# Designing a minibinder against GvpU

The target is the gas vesicle accessory protein GvpU from Enterobacteriaceae.

Target sequence: MSEEKEISTVLSRKITDADLSFCVNIANKHGANLGVTLFCKGIIITGMIISGKEYYDGVADSFGPKKDGVASLGDYFRQVGDAVYSQKDGDEEQEFPNNFIHLKDVKLSAGTSGFTPYNNAFLRLKVEEIDGHIIGIASV

Starting binder sequence: GIKIEVNKDQVKIVFRFLFKELKKFERRLDKSNDEGKEEILRKASKLMSQAFRFISSLNISKDEIKKILKEVAEEQ

Computed backbone of the complex, before any changes:
Amino acid sequence: MSEEKEISTVLSRKITDADLSFCVNIANKHGANLGVTLFCKGIIITGMIISGKEYYDGVADSFGPKKDGVASLGDYFRQVGDAVYSQKDGDEEQEFPNNFIHLKDVKLSAGTSGFTPYNNAFLRLKVEEIDGHIIGIASV
Amino acid sequence: GIKIEVNKDQVKIVFRFLFKELKKFERRLDKSNDEGKEEILRKASKLMSQAFRFISSLNISKDEIKKILKEVAEEQ
């Protein structure tokens, strides 16, 4: 009986999500950016995959510089990025969360109308909520 | 219609990542006992399989992938 092969075939469809996790892992561990096209909740999203560190630093920077020793939302976001996504020195194996994908240079489309830039924004998405993906940047 | 742009740079990124991670595994191998070595080799094999499966899914010829691999290897 080939039931184990049929189960493996079903699980290989989950490997498509594992392929997104692989891309996220590259960004978090190496800082290198891959272009992707994502399908999520009826919207097509394109962008460059970035590390969680770059995402949280970018969001933190958007709040501007710290004022008069008062803690800011920017400080909070930077601390989260540092705590969760900072690389440790050395050869030790380090695992980053891969349940979220982070993007820059984001463009959105709600169908056939072309892509609109999501101006100067970073985007964080749950990998499990992505309906599908294509490696590469879609355009019209 | 919609056009998808995938280029040689994506393959280079994956190969650079692969070589960098394998180098880390190699250094850890040198410091590990027999049981630790077996686990490190298993992880390295899984990473290699993931990387080549991912690259094989891209619309790029095997000859071009081979050329890019040589290019990245010479960078190391």

Every structure here, and every verdict on whether a mutation helps, hurts or preserves binding, comes from computation rather than measurement.

## The binder strand and its neighbors

Trial 1 applies E5D/V6I/L58P to the starting design, our first template. Glu5 pairs backbone to backbone with target Ile137, Val6 grazes target Ile135 and Gly136, and Leu58 rests on Ile135. The variant ranks far lower. The model cannot place it reliably, so no contacts explain the result.

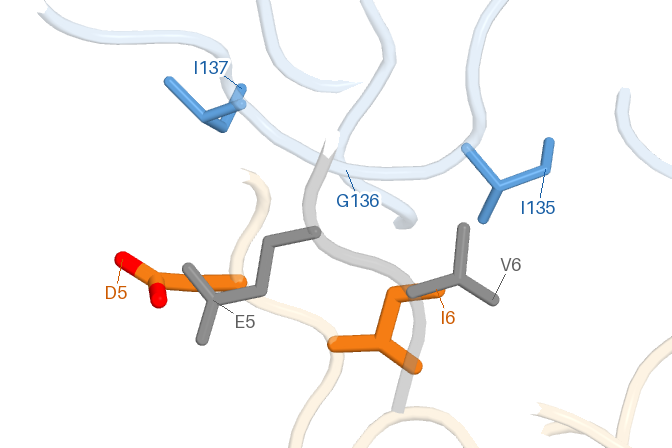
E5D and V6I near target Ile135, Gly136 and Ile137, with old side chains gray, new ones orange and target residues blue. In every panel, a dashed line is a polar contact in that particular model; a bond that most other predictions lack is treated as absent in the text.

Trial 2 is G1M/I4F/K24Y. Gly1 and Lys24 hardly reach the target, while Ile4 lies against its Ile134, Gly136 and Ala138. The combination is computed to be unfavorable. Phe4 trades target Gly136 for Thr37, and Tyr24 meets target Glu92 and Glu93. A bulky ring may fit poorly between the paired strands, but that mutation is not isolated.

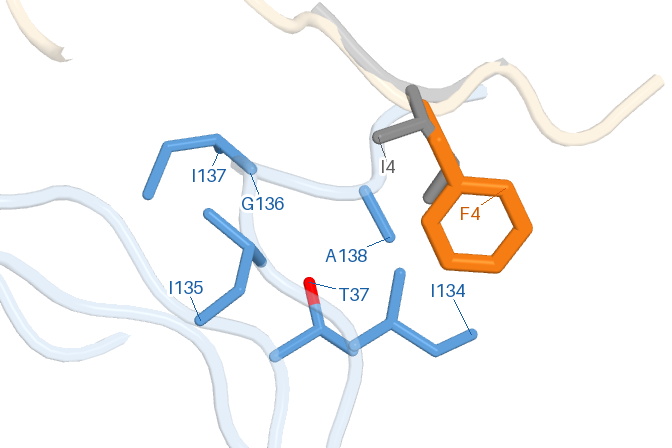
I4F beside target Thr37, Ile134, Gly136 and Ala138.

## The helical face and the acidic loop

Trial 3 makes E5R/F17I/R53K. Besides the strand pairing at Glu5, this involves Phe17, which spans target Phe22, Ile26, Lys29 and His30, and Arg53, which forms a salt bridge with target Asp19. By the model, this design is less likely to bind. The pairing survives, but Ile17 reaches only His30 and Lys53 loses the bridge. Either loss could matter.

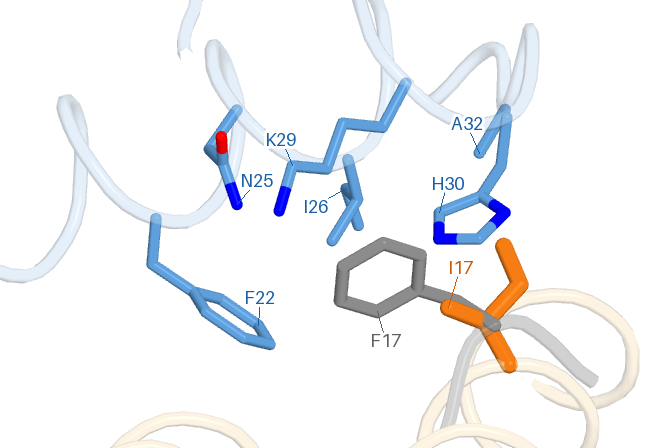
F17I facing target Phe22, Ile26, Lys29 and His30.

Trial 4 combines K3W/R16L/F54I. The backbone of Lys3 pairs with target Ser139, Arg16 has no lasting contact, and Phe54 sits on target Phe22, Cys23 and Ile135. The set is predicted to be harmless, though no gain, and the template stays. Trp3 keeps the pairing, which needs no particular side chain. Ile54 shifts to target Asp19 and Phe22, suggesting that a ring is dispensable here.

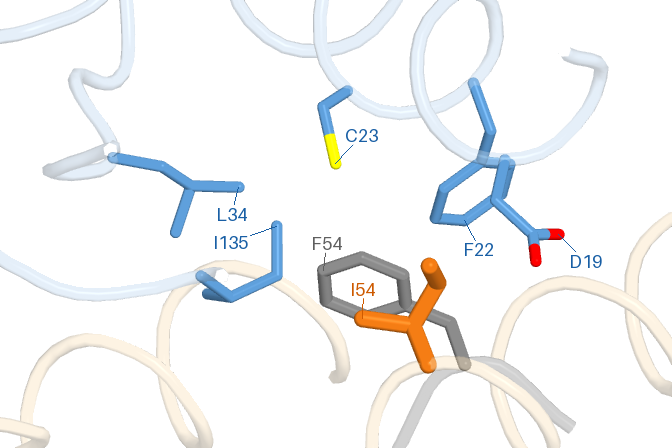
F54I near target Asp19, Phe22, Cys23 and Ile135.

Trial 5, K43Y, replaces a lysine that forms a salt bridge with target Glu93. The result ranks lower. Tyr43 only brushes the target, and binder Arg27 loses its bridge to target Asp91. Removing a positive charge beside this acidic loop is the likely cost.

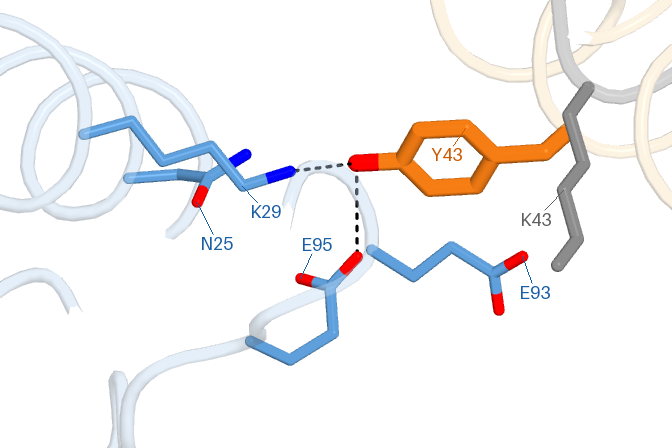
K43Y with target Asn25, Lys29, Glu93 and Glu95.

Trial 6 is K24I/F54L/S57Q. Lys24 skims target Asp91, Phe54 covers target Phe22, Cys23 and Ile135, and Ser57 holds no stable contact. The trio is computed to be favorable and becomes the template. Leu54 keeps all three partners, the longer Gln57 hydrogen-bonds to target Asp19, and Ile24 leans on target Glu92, now also the salt-bridge partner of binder Arg27. Nonpolar packing with an added polar anchor may explain the gain, though the credit cannot be divided.

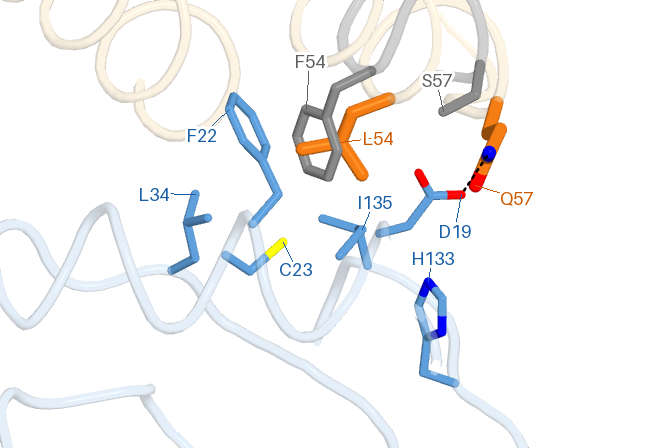
F54L and S57Q near target Asp19, Phe22, Cys23, His133 and Ile135.

Trial 7 introduces E5D/E21K/L54Q. Glu5 pairs with the target strand, Glu21 bridges to target Lys29 and hydrogen-bonds to His30, and Leu54 fills the target's Phe22, Cys23 and Ile135 patch. The model finds this variant far less likely to bind and offers no dependable pose. Charge repulsion at 21 and a polar group at 54 are plausible causes. Aspartate, a poor strand former, was also present in trial 1.

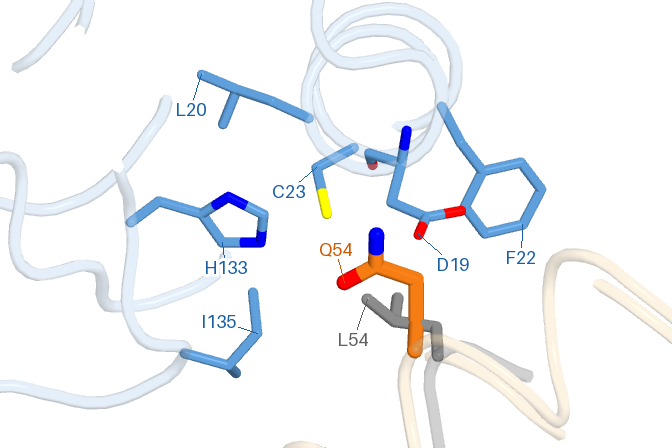
L54Q among target Asp19, Phe22, Cys23 and Ile135.

Trial 8 tests R28Q/K37R/A51T. Arg28 forms a salt bridge with target Glu93, Lys37 makes no persistent contact, and Ala51 touches target Phe22. The design ranks about level, so the template is unchanged. Thr51 only grazes Phe22, while Gln28 hydrogen-bonds to Glu93, apparently an adequate substitute for the charge pair.

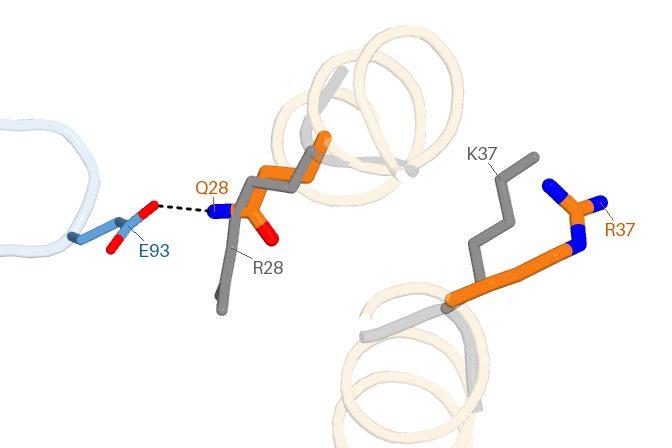
R28Q and K37R, with target Glu93.

## Along the target's strands

Trial 9 makes K3V/E5M/R53K. Lys3 and Glu5 pair with the backbone of target Ser139 and Ile137, and Arg53 bridges to target Asp19. Together the mutations are predicted to be harmful. Yet all three interactions persist, so the contacts do not explain the drop.

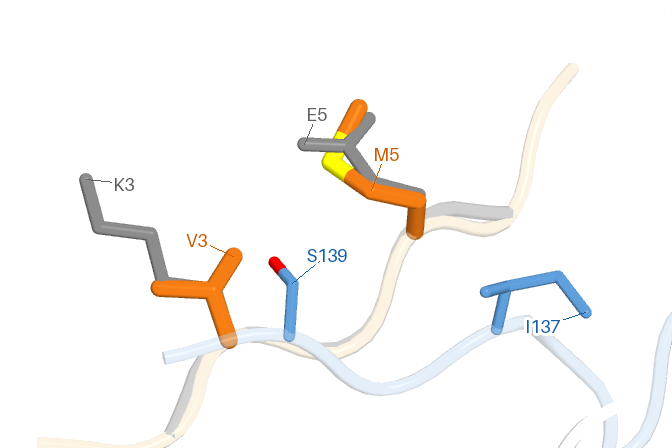
K3V and E5M opposite target Ile137 and Ser139.

Trial 10 is I13N, at an isoleucine lying on target Ala32 and Leu34. This design is more likely to bind, by the model, and takes over as template. Asn13 scarcely touches Ala32, but binder Val14 now meets target Ile26 and binder Gln57 adds a hydrogen bond to target His133. Although some nonpolar contacts disappear, giving up the isoleucine may let the binder settle differently.

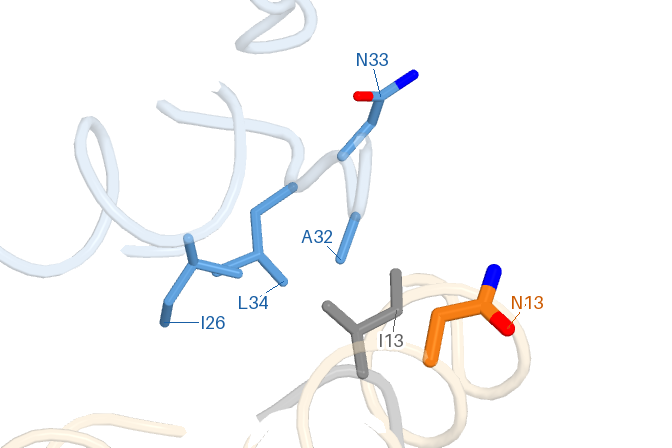
I13N near target Ile26, Ala32, Asn33 and Leu34.

Trial 11, L58Y, changes a loop leucine that now just brushes target Ile135. It is computed to be strongly unfavorable. Tyr58 packs against Ile135 and hydrogen-bonds to its backbone, but binder Leu54 loses that residue and binder Phe17 loses target Lys29. The ring seems to gain its contacts by disturbing others.

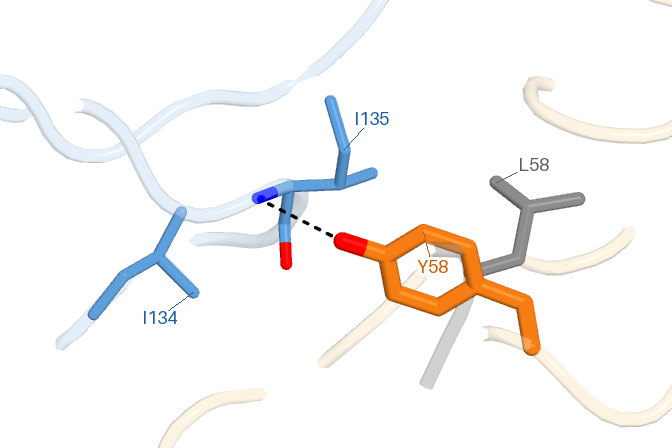
L58Y beside target Ile134 and Ile135.

Trial 12 is Q10Y. Gln10 lies along target Asn33 and Leu34 and hydrogen-bonds to the backbone of Gly35. The variant ranks far below the template. Tyr10 keeps the packing and adds target Ala32, but the hydrogen bond is gone, as is the one from binder Gln57 to target His133. The site probably needs a slender side chain with a well-placed polar tip.

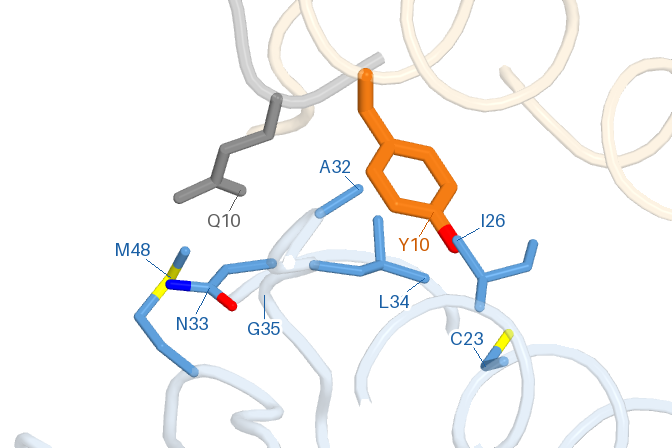
Q10Y against target Ala32, Asn33, Leu34 and Gly35.

Trial 13 combines G1S/Q10E/R28Q. Gly1 grazes the target's C-terminus, Gln10 holds the bond to target Gly35, and Arg28 pairs with target Glu93. The set is predicted to be helpful and is carried forward. Glu10 retains the bond and also reaches target Met48, Gln28 hydrogen-bonds to Glu93, and Ser1 remains peripheral. A carboxylate accepts backbone hydrogen bonds well, making Q10E a plausible but unproven source of the gain.

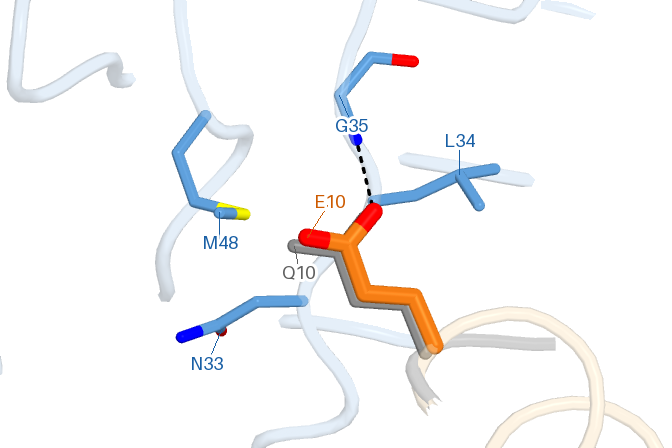
Q10E with target Asn33, Leu34, Gly35 and Met48.

## Around target Phe22 and Ile135

Trial 14 makes V6T/M48T/Q50E. Val6 lightly touches target Ile135 and Gly136, the binder's own Met48 has no regular target partner, and Gln50 rests on target Phe22. By the model, binding becomes much less likely. The mutated positions keep similar contacts, but binder Asn59 loses its hydrogen bond to the backbone of target Ile135. Two new threonines might weaken the binder's own packing, or Glu50 might repel target Asp19.

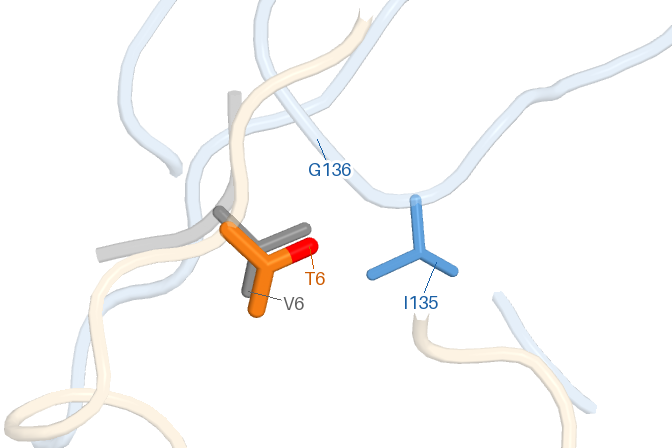
V6T next to target Ile135 and Gly136.

Trial 15 is E5K/N13I/L58Y. Glu5 pairs with target Ile137, Asn13 skims target Ala32, and in this template Leu58 sits against target Ile135. The combination is predicted to be very harmful. The new residues keep those contacts, but binder Gln57 lets go of target Asp19 and His133. Tyr58 and Ile13 are both suspects, given trials 10 and 11.

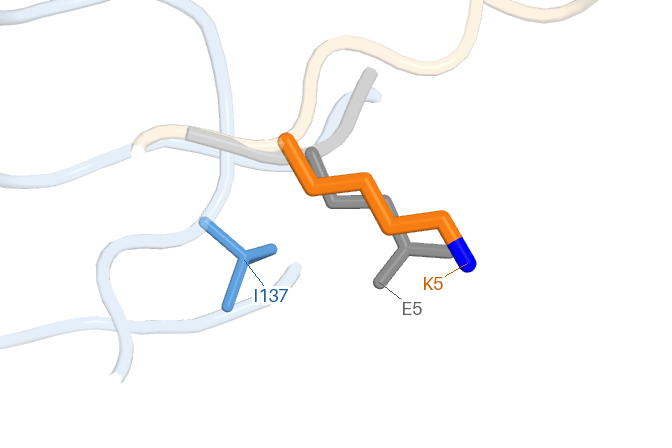
E5K opposite target Ile137.

Trial 16 makes L54Q alone, where the leucine covers target Phe22 and Ile135. It ranks much lower. Gln54 leaves Phe22 and hydrogen-bonds to target His133 and the Asp19 backbone, while binder Gln57 loses both residues. The new amide apparently competes with its neighbor and gives up useful nonpolar packing.

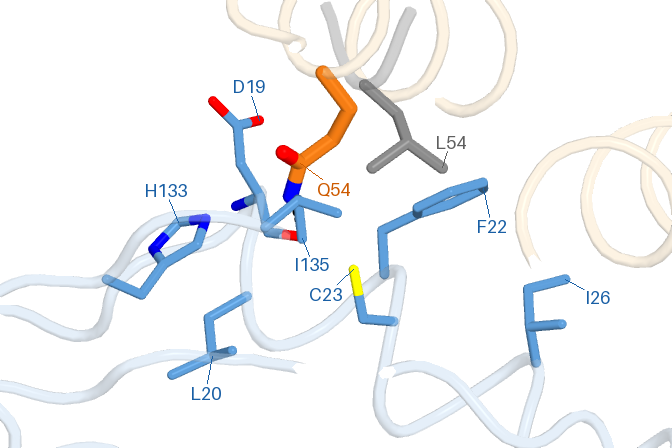
L54Q near target Asp19, Phe22, Cys23, His133 and Ile135.

Trial 17 applies L58Y by itself to the current template, again replacing the leucine on target Ile135. The mutation is computed to be highly unfavorable. Tyr58 stays on Ile135, but binder Gln57 loses its hydrogen bonds as in trial 15, so tyrosine alone could account for that result. The ring is probably too large for this loop position.

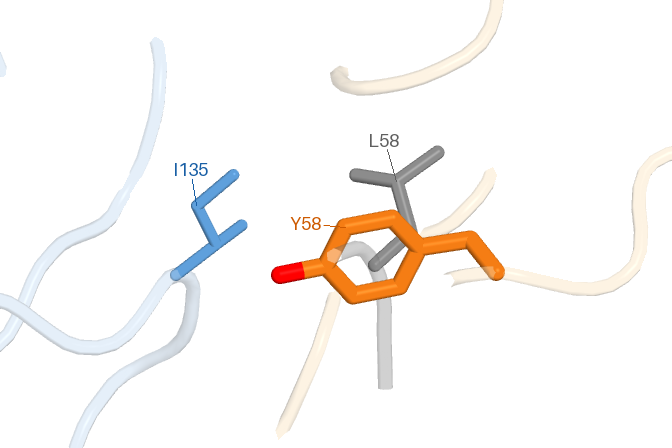
L58Y against target Ile135.

Trial 18, N7T, alters a loop residue with no consistent target contact. The design ranks lower. Thr7 also stays clear of the target, yet binder Gln57 loses its bond to target His133. The cause is unclear, though asparagine may help shape the turn into the first helix.

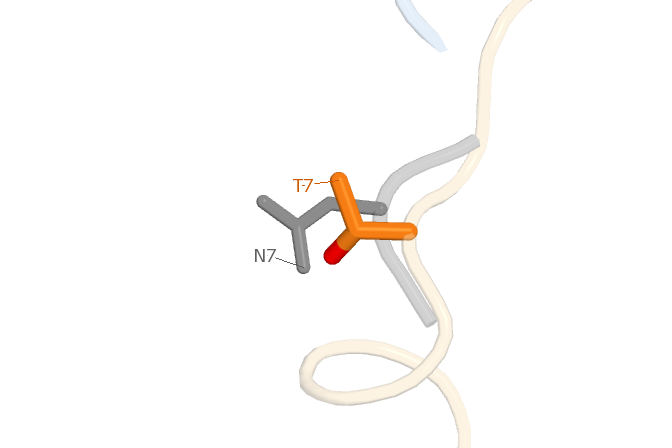
N7T, with no target residue close enough to be drawn.

## What GvpU asks of a binder

The best design is the template from trial 13, carrying G1S/Q10E/I13N/K24I/R28Q/F54L/S57Q. It ranks far above the start, and its interface is predicted with confidence.

Final binder sequence: SIKIEVNKDEVKNVFRFLFKELKIFERQLDKSNDEGKEEILRKASKLMSQAFRLISQLNISKDEIKKILKEVAEEQ

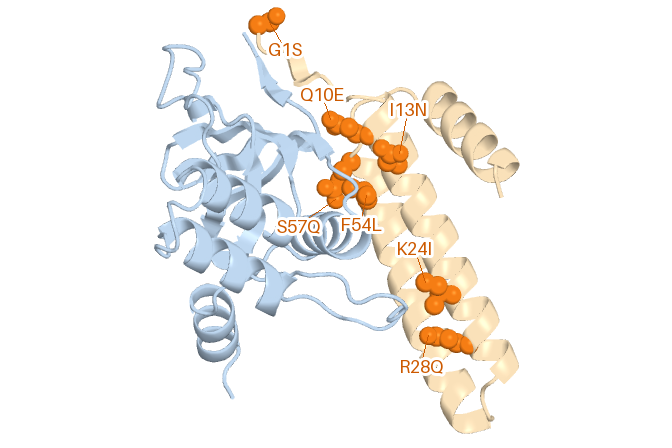
The whole final complex, with the target pale blue, the binder pale orange and side chains that differ from the start as orange spheres.

The predictions favor a binder strand whose positions 3 and 5 pair with the backbone of target Ser139 and Ile137, with Ile4 packed between them. On the binder's helices, they favor broad coverage of target Ile26, Lys29 and His30 by Phe17, and a nonpolar residue at 54, leucine in the best design, over target Phe22 and Ile135. Leucine also suits position 58, while asparagine is preferred to isoleucine at 13.

Polar anchors surround this core. Binder Glu10 bonds to the backbone of target Gly35, Glu21 pairs with target Lys29, Arg53 with target Asp19, and Gln57 links target Asp19 and His133. Binder Arg27 and Gln28 meet the target's acidic Glu92 and Glu93.

The predictions disfavor tyrosine at binder positions 10, 43 and 58, glutamine at 54 and threonine at 7. Aspartate at 5 and lysine at 53 are also suspect, although neither was tried alone. Above all, the model gives little reward for a new contact that displaces the anchors already in place.